# Redesigning a minibinder against an AsnC family regulator

The target is a putative AsnC family transcriptional regulator from Nitrososphaerota.

Target sequence: MCMINMSRAFVFLNCDIGAGPEIINEMKTIAGVSDAVQVSGIYDIVAKVTEESKENIVMLVKKIRRIDNVRSSLTMIVAEDSKSLAGAV

Starting binder sequence: ESLENLEVLYVFAGSDDSDDDDDFVEATEEEIEEARKLVEEAKDSGDLDAFIKALEKKAGQVTVYKSDDGIVLIALKTKKGTLGIVLRPR

Folding the sequences together gives this model.
């Protein structure tokens, strides 16, 4: 019930050729996935994920990886808007 | 777009994970420091497009995603794996 401490992550996926739209449709049925789009470059899909904790993000990523034709993934966890300590230098 | 309007919040490095391992990748301190050096060298580029080109010269293809709340995420390959750079508007 405490929703003030949400964690955000971006999940980058590679997938089999032509599978992107089906993967995106399936991801949109998963609670916590707020955006899923095709991109270009070294990855094929980026999804925006919001959950209550890092642990919940891990479980959600495991669900995404079980989708057929997902070949690999990279997850970037973003701290919410607490103090920024991005390294000076 | 000017780099002066963007700040680095987080610098991540990671690798692909395709097995049933419960850990997902977080960058080591060495990878983070290497990424900070890369960002520092590219800051003199003056804008985001030049910054991306400098990264492409070093790493080849990159993926850039801009979220609807203004965060810019850049994924690029390095010798050690895939590096993620997070930039936020001031």

All structures and effects on binding described here are computer predictions, not measurements.

1. Problem: Binder Val62 sits in a loop that grazes target Ser40, Gly41 and Ile42. What does Val62Pro do? Solution: Predicted binding is essentially unchanged, and the starting design remains the running best. Proline still brushes target Ser40 and Gly41, so this peripheral site seems to tolerate a stiffer backbone without profiting from it.

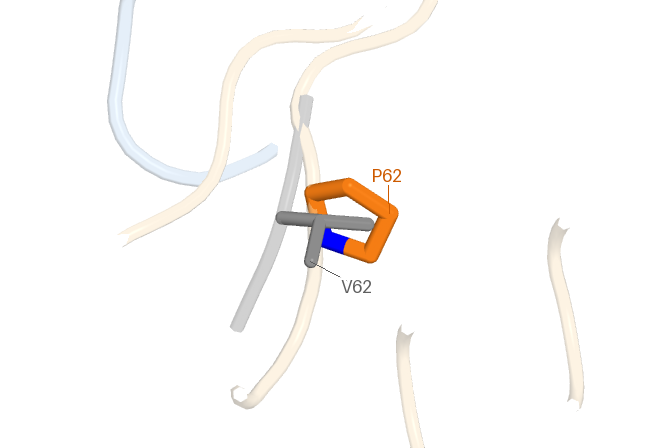
Val62Pro, with the old side chain gray and the new one orange; target residues, blue in close-ups, are too distant to appear here. These views use one predicted model apiece and draw its polar contacts as dashes; only those that persist from model to model count as bonds in the text.

2. Problem: In the binder's loops, Asp17 forms a salt bridge with target Arg65 and Glu26 with target Lys54, while strand residue Leu76 grazes target Ile42. How does Asp17Tyr + Glu26Phe + Leu76Arg fare? Solution: It brings a large predicted loss and is dropped. The binder can no longer be placed reliably on the target. Removing the salt bridges or putting a charge at a hydrophobic strand position could be responsible.

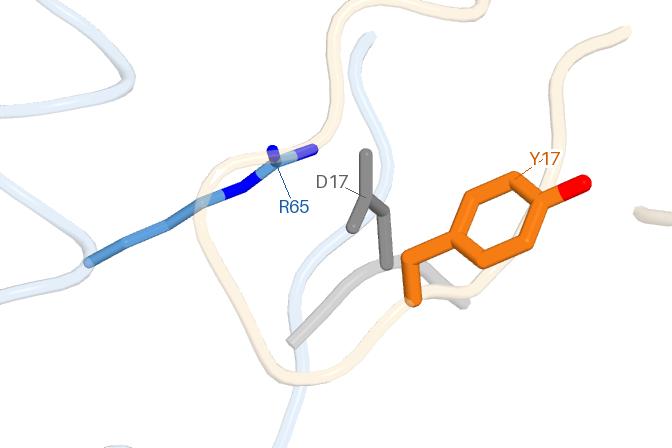
Asp17Tyr beside target Arg65.

3. Problem: Binder Ala27, in a loop, makes no lasting contact with the target. What follows from Ala27Pro? Solution: The design ranks higher and becomes the running best. Proline makes no lasting contact either, but the binder shifts on the target. Contacts at this position do not explain the gain; proline may restrict the loop to a more suitable shape.

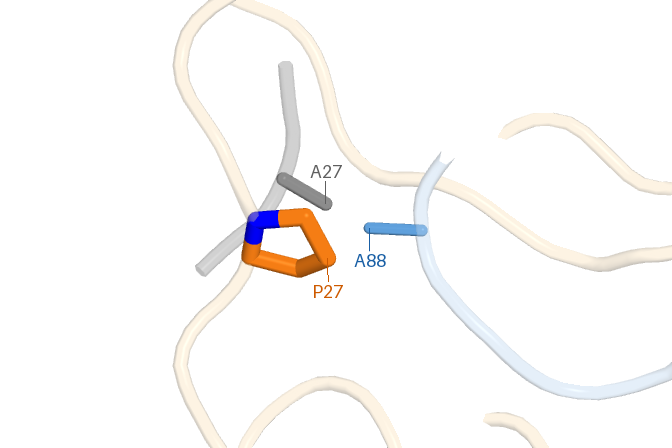
Ala27Pro with target Ala88.

4. Problem: Binder loop residue Asp22 has no regular partner on the target. What is the effect of Asp22Glu? Solution: The design ranks about level with the running best, so Asp22 stays. The longer side chain just reaches target Val58 and Lys62, probably too lightly to matter.

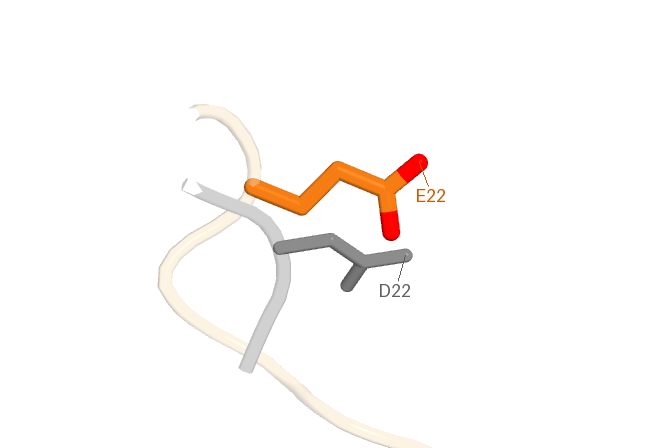
Asp22Glu, with no target residue near enough to draw.

5. Problem: Binder strand residue Phe12 rests against target Leu74, Thr75 and Met76, loop residue Asp20 grazes target Arg65, and helix residue Arg36 has no stable contact. What does Phe12Tyr + Asp20Ser + Arg36Lys do? Solution: Predicted binding stays about the same, and the replacements are not kept. Tyr12 lies against target Met76 and Ile77 and hydrogen-bonds to the Ile77 backbone. The Ser20 backbone bonds to target Arg65, while Lys36 finds no partner. The new hydrogen bonds may only repay the cost of displacing water.

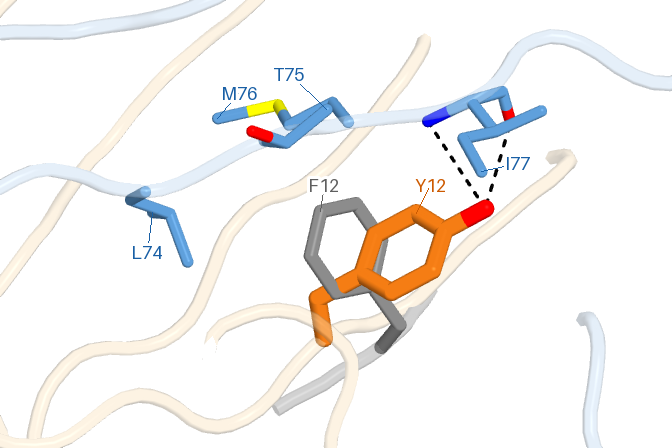
Phe12Tyr with target Leu74, Thr75, Met76 and Ile77.

6. Problem: Binder loop residue Asp19 has no stable contact, nearby Asp23 forms a salt bridge with target Arg65, and strand residue Leu73 lies against target Phe10, Phe12 and Met76. How does Asp19Glu + Asp23Glu + Leu73Val compare? Solution: There is no clear predicted change, and the running best stands. Glu19 brushes target Arg65, Glu23 loses the salt bridge, and Val73 keeps leucine's partners. This hydrophobic patch appears to accept a smaller side chain.

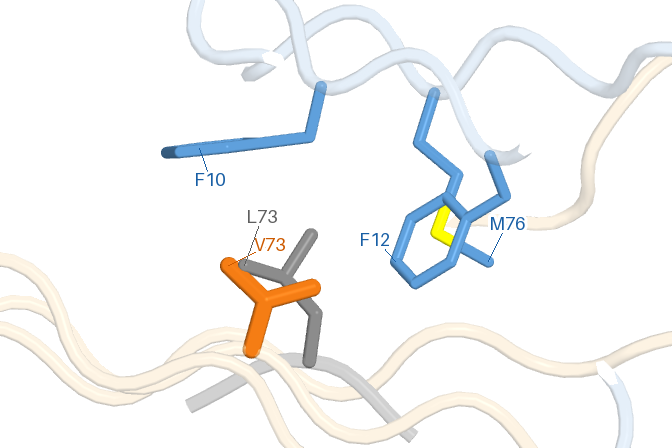
Leu73Val with target Phe10, Phe12 and Met76.

7. Problem: Binder strand residue Tyr10 leans on target Ile77 and Val78 and hydrogen-bonds to their backbone. In the binder's loops, Asp21 has no regular partner and Ser67 meets target Phe10. What comes of Tyr10Ser + Asp21Glu + Ser67Asp? Solution: Predicted binding is improved, and all three replacements carry forward. Asp67 keeps the Phe10 contact and adds salt bridges with target Arg8 and Lys48. Ser10 only grazes target Ile77, and Glu21 target Arg65. Placing an acid beside these basic strand residues plausibly outweighs the lost tyrosine contacts, though the trial does not isolate it.

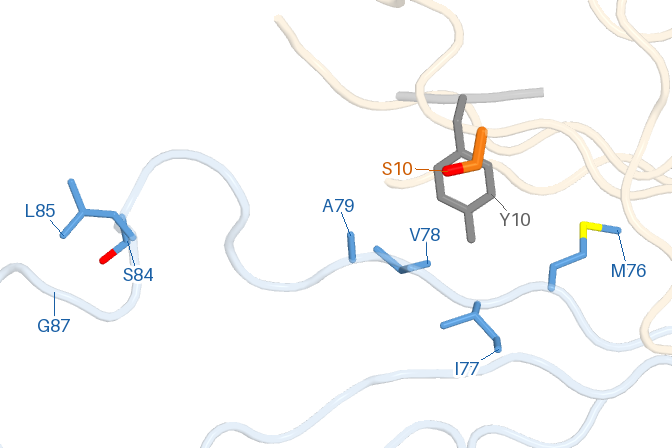
Tyr10Ser with target residues including Met76, Ile77, Val78 and Ala79.

8. Problem: Binder loop residue Asp23 now hydrogen-bonds to target Ser73 and Thr75 and contacts Leu74 between them. On the binder's strands, Ala13 grazes target Leu74 and Thr82 meets target Tyr43. What does Ala13Ile + Asp23Phe + Thr82Trp do? Solution: The result is a far poorer predicted binder and is discarded. The binder shifts, with Phe23 against target Val61, Trp82 against target Leu74 and Met76, and Ile13 without a stable contact. Phenylalanine cannot supply aspartate's side-chain hydrogen bonds, and the added bulk at all three sites may disturb the fit.

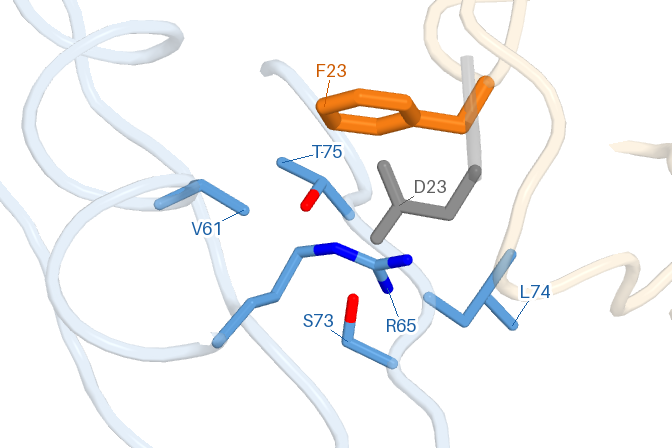
Asp23Phe with target Val61, Arg65, Ser73, Leu74 and Thr75.

9. Problem: Binder loop residue Asp67 pairs with target Arg8 and Lys48. On the binder's strands, Ala75 nestles against target Phe12, Ile42 and Tyr43, and Arg88 lies near the like charge of target Arg8. How does Asp67Gln + Ala75Leu + Arg88Glu fare? Solution: It ranks far lower and is not kept. Gln67 loses the salt bridges, Leu75 trades target Ile42 for Met76 as the binder moves, and Glu88 only brushes target Arg8. Lost charge pairing and crowding at position 75 are both plausible causes.

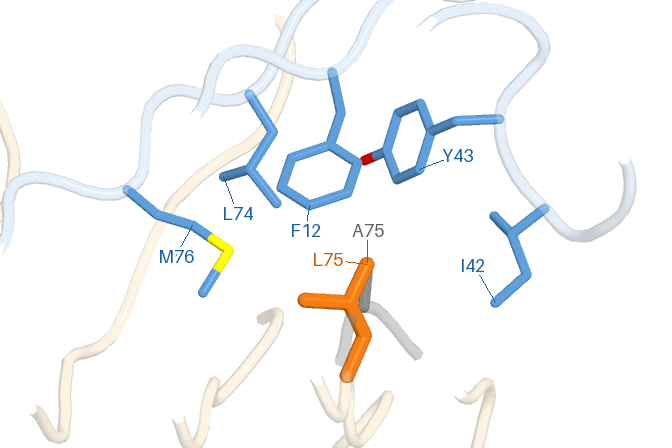
Ala75Leu with target Phe12, Ile42, Tyr43, Leu74 and Met76.

10. Problem: Binder loop residue Asp69 forms a salt bridge with target Arg8. On the binder's third strand, Ile74 grazes target Met76 and Lys77 rests on target Ile42. What follows from Asp69Glu + Ile74Met + Lys77Glu? Solution: The combination is predicted to weaken binding and is set aside. Glu69 switches to target Lys48, Met74 has no stable contact, and Glu77 only skims target Ile42. The binder shifts and its Asp23 loses the hydrogen bond to target Ser73, so part of the cost may arise away from the replacements.

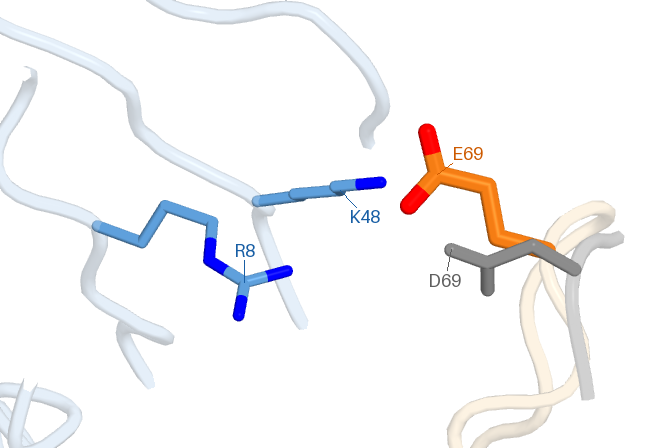
Asp69Glu with target Arg8 and Lys48, the old binder overlaid on the new pose.

11. Problem: Binder strand residue Gly14 grazes target Leu74. In the binder's loops, the Asp20 backbone hydrogen-bonds to target Arg65 and Gln61 lies against target Gly41. What is the effect of Gly14Met + Asp20Tyr + Gln61Tyr? Solution: Predicted binding is sharply reduced, and the running best holds. Met14 presses on target Leu74 and Tyr61 stays on target Gly41, but Tyr20 loses the backbone bond. Binder Asp23 also lets go of target Ser73 and Leu74, suggesting that the larger side chains displace the acidic loop.

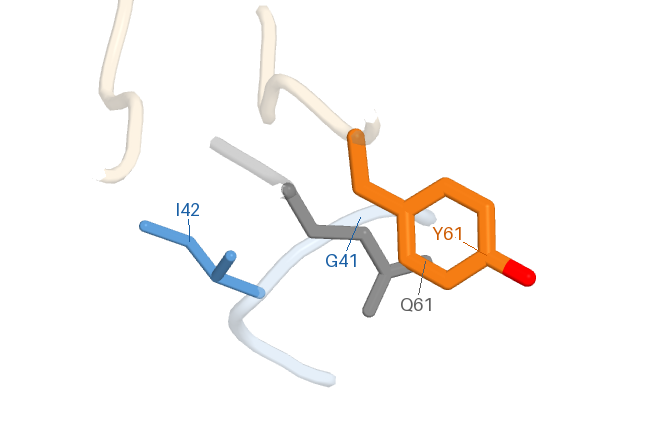
Gln61Tyr with target Gly41 and Ile42.

12. Problem: On the binder's strands, Glu7 has no lasting contact and Leu73 meets target Phe10, Phe12 and Met76, while loop residue Gln61 touches target Gly41. How does Glu7Lys + Gln61Asn + Leu73Pro compare? Solution: It gives a predicted gain and becomes the running best. Lys7 has no lasting contact, Asn61 keeps target Gly41, and Pro73 keeps the phenylalanines but not Met76. Binder Tyr65 gains a hydrogen bond to target Asp35, and binder Asp23 settles against target Thr75. The compact side chains may improve seating, or the charge reversal may help; this trial cannot separate them.

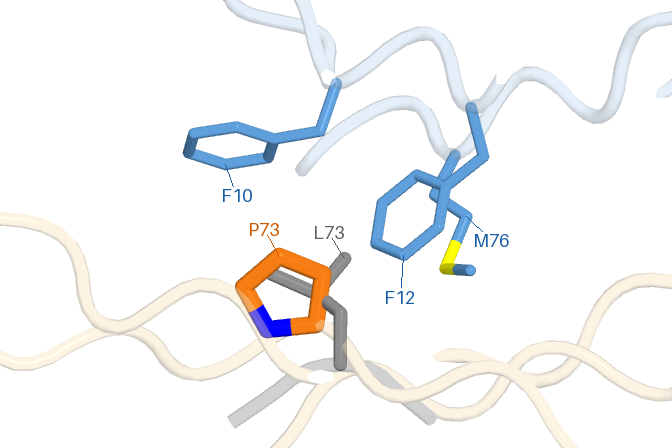
Leu73Pro with target Phe10, Phe12 and Met76.

13. Problem: Ile85, on the binder's fourth strand, lightly touches target Met76. What does Ile85Val do? Solution: The design ranks lower, so Ile85 stays. Valine makes the same light contact, while binder Ala75 loses its contact with target Ile42. The local contacts offer no explanation, though isoleucine's extra methyl group may support the binder's own packing.

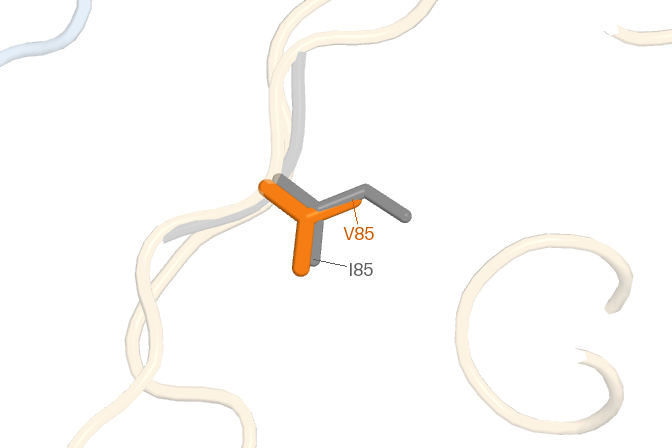
Ile85Val, with no target residue close enough to show.

14. Problem: Binder helix residue Ile52 has no stable target contact, while strand residue Ile74 grazes target Phe12 and Met76, and binder Leu76 target Ile42. What comes of Ile52Ala + Ile74Val + Leu76Val? Solution: This is a poorer predicted binder and is not carried forward. Contacts at the replaced positions are unchanged, but binder Asp23 loses target Leu74 and binder Phe24 loses target Val61. Trimming these hydrophobic side chains may loosen the core that supports the binding face.

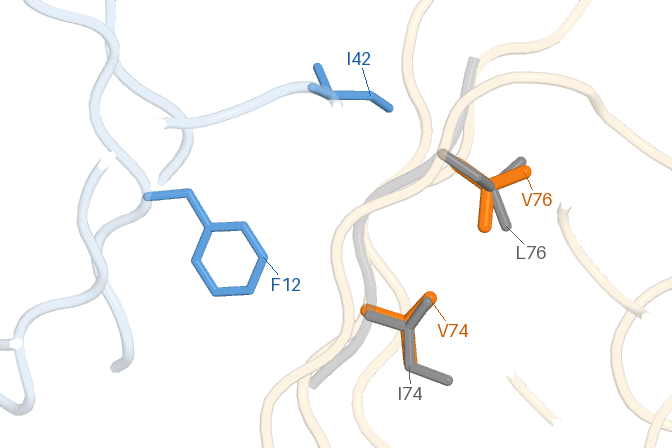
Ile74Val and Leu76Val with target Phe12 and Ile42.

15. Problem: Binder loop residue Asp69 pairs with target Arg8. On the binder's third strand, Pro73 rests on target Phe10 and Phe12 and Leu76 skims target Ile42. How does Asp69Leu + Pro73Ala + Leu76Ala fare? Solution: Predicted binding is reduced, leaving the running best in place. Leu69 forfeits the salt bridge and only brushes target Lys48, while both alanines keep the earlier partners. Binder Asp23 loses hydrogen bonds to target Ser73 and the Thr75 backbone. The missing charge and thinner packing could each contribute.

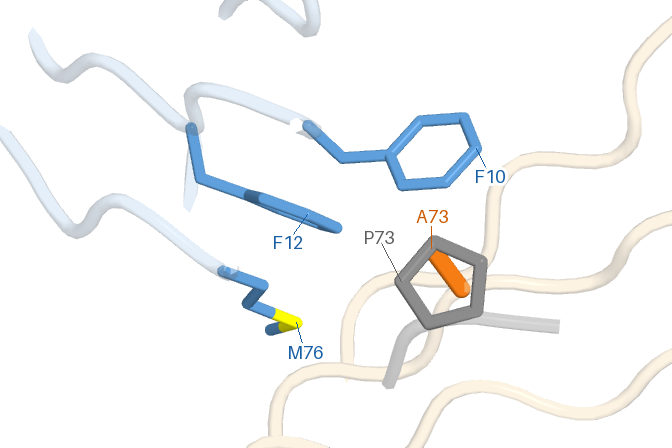
Pro73Ala with target Phe10, Phe12 and Met76.

16. Problem: Arg88, on the binder's fourth strand, now has no regular target partner. What follows from Arg88Gln? Solution: A predicted loss results, and arginine is retained. Glutamine grazes target Val78 and Ala79, while binder Asp67 loses its salt bridge with target Arg8 and binder Asp23 loses packing against target Leu74 and Thr75. The effect seems indirect, perhaps through the positioning of the binder's loops.

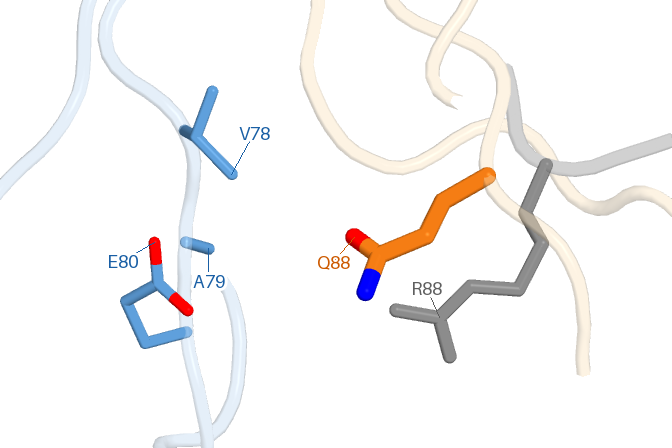
Arg88Gln with target Val78, Ala79 and Glu80.

17. Problem: Lys7, on the binder's first strand, makes no lasting target contact. What does the reversal Lys7Glu do? Solution: It is predicted to weaken binding, so lysine stays. Glutamate makes no lasting contact either, but this lone replacement suggests that Lys7 contributed in trial 12. Longer-range electrostatics is a possible reason, since the binder is rich in acids and target Glu80 lies in the vicinity.

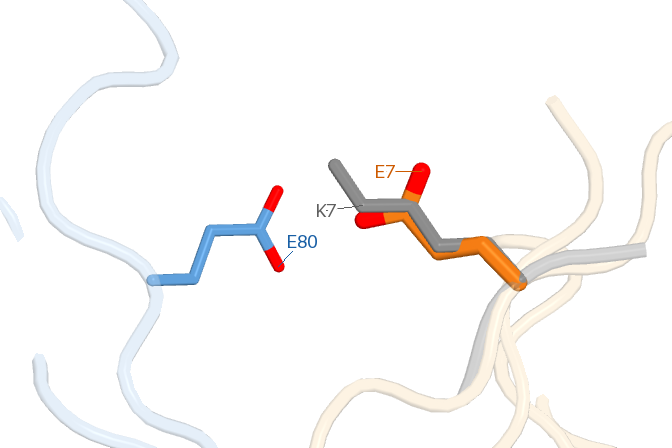
Lys7Glu with target Glu80.

The overall best design comes from trial 12 and carries Glu7Lys + Tyr10Ser + Asp21Glu + Ala27Pro + Gln61Asn + Ser67Asp + Leu73Pro. It is a far better predicted binder than the start, and its interface is modelled with confidence.

Final binder sequence: ESLENLKVLSVFAGSDDSDDEDDFVEPTEEEIEEARKLVEEAKDSGDLDAFIKALEKKAGNVTVYKDDDGIVPIALKTKKGTLGIVLRPR

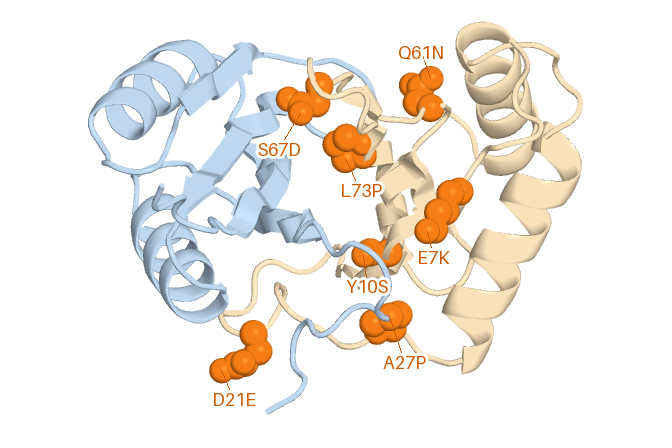
The whole final complex, with the target pale blue, the binder pale orange and side chains that differ from the start as orange spheres.

What does this target want from a binder? The predictions favor compact side chains over the aromatic patch of target Phe10, Phe12 and Tyr43, supplied by binder Thr63, Pro73 and Ala75. Thr63 also hydrogen-bonds to the backbone of the target loop from Ser40 to Tyr43. Binder Tyr65 adds a ring against target Phe10, Val37 and Val46 and a hydrogen bond to target Asp35. Farther out, binder Phe12 covers target Met76 and Ile77, and binder Phe24 covers target Val58, Val61 and Thr75.

Around this center, the predictions favor acids on the binder's loops: Asp67 for target Arg8 and Lys48, Asp69 for target Arg8, Asp22 for target Arg65, and Asp23 for target Ser73 and Thr75. They also favor binder Lys7, Pro27, Ile85 and Arg88, each supported by a single replacement despite little direct contact. They disfavor combinations that remove interface acids, add bulk where small residues face the target, or trim binder Ile52, Ile74 and Leu76, although those trials cannot assign the loss to any one replacement.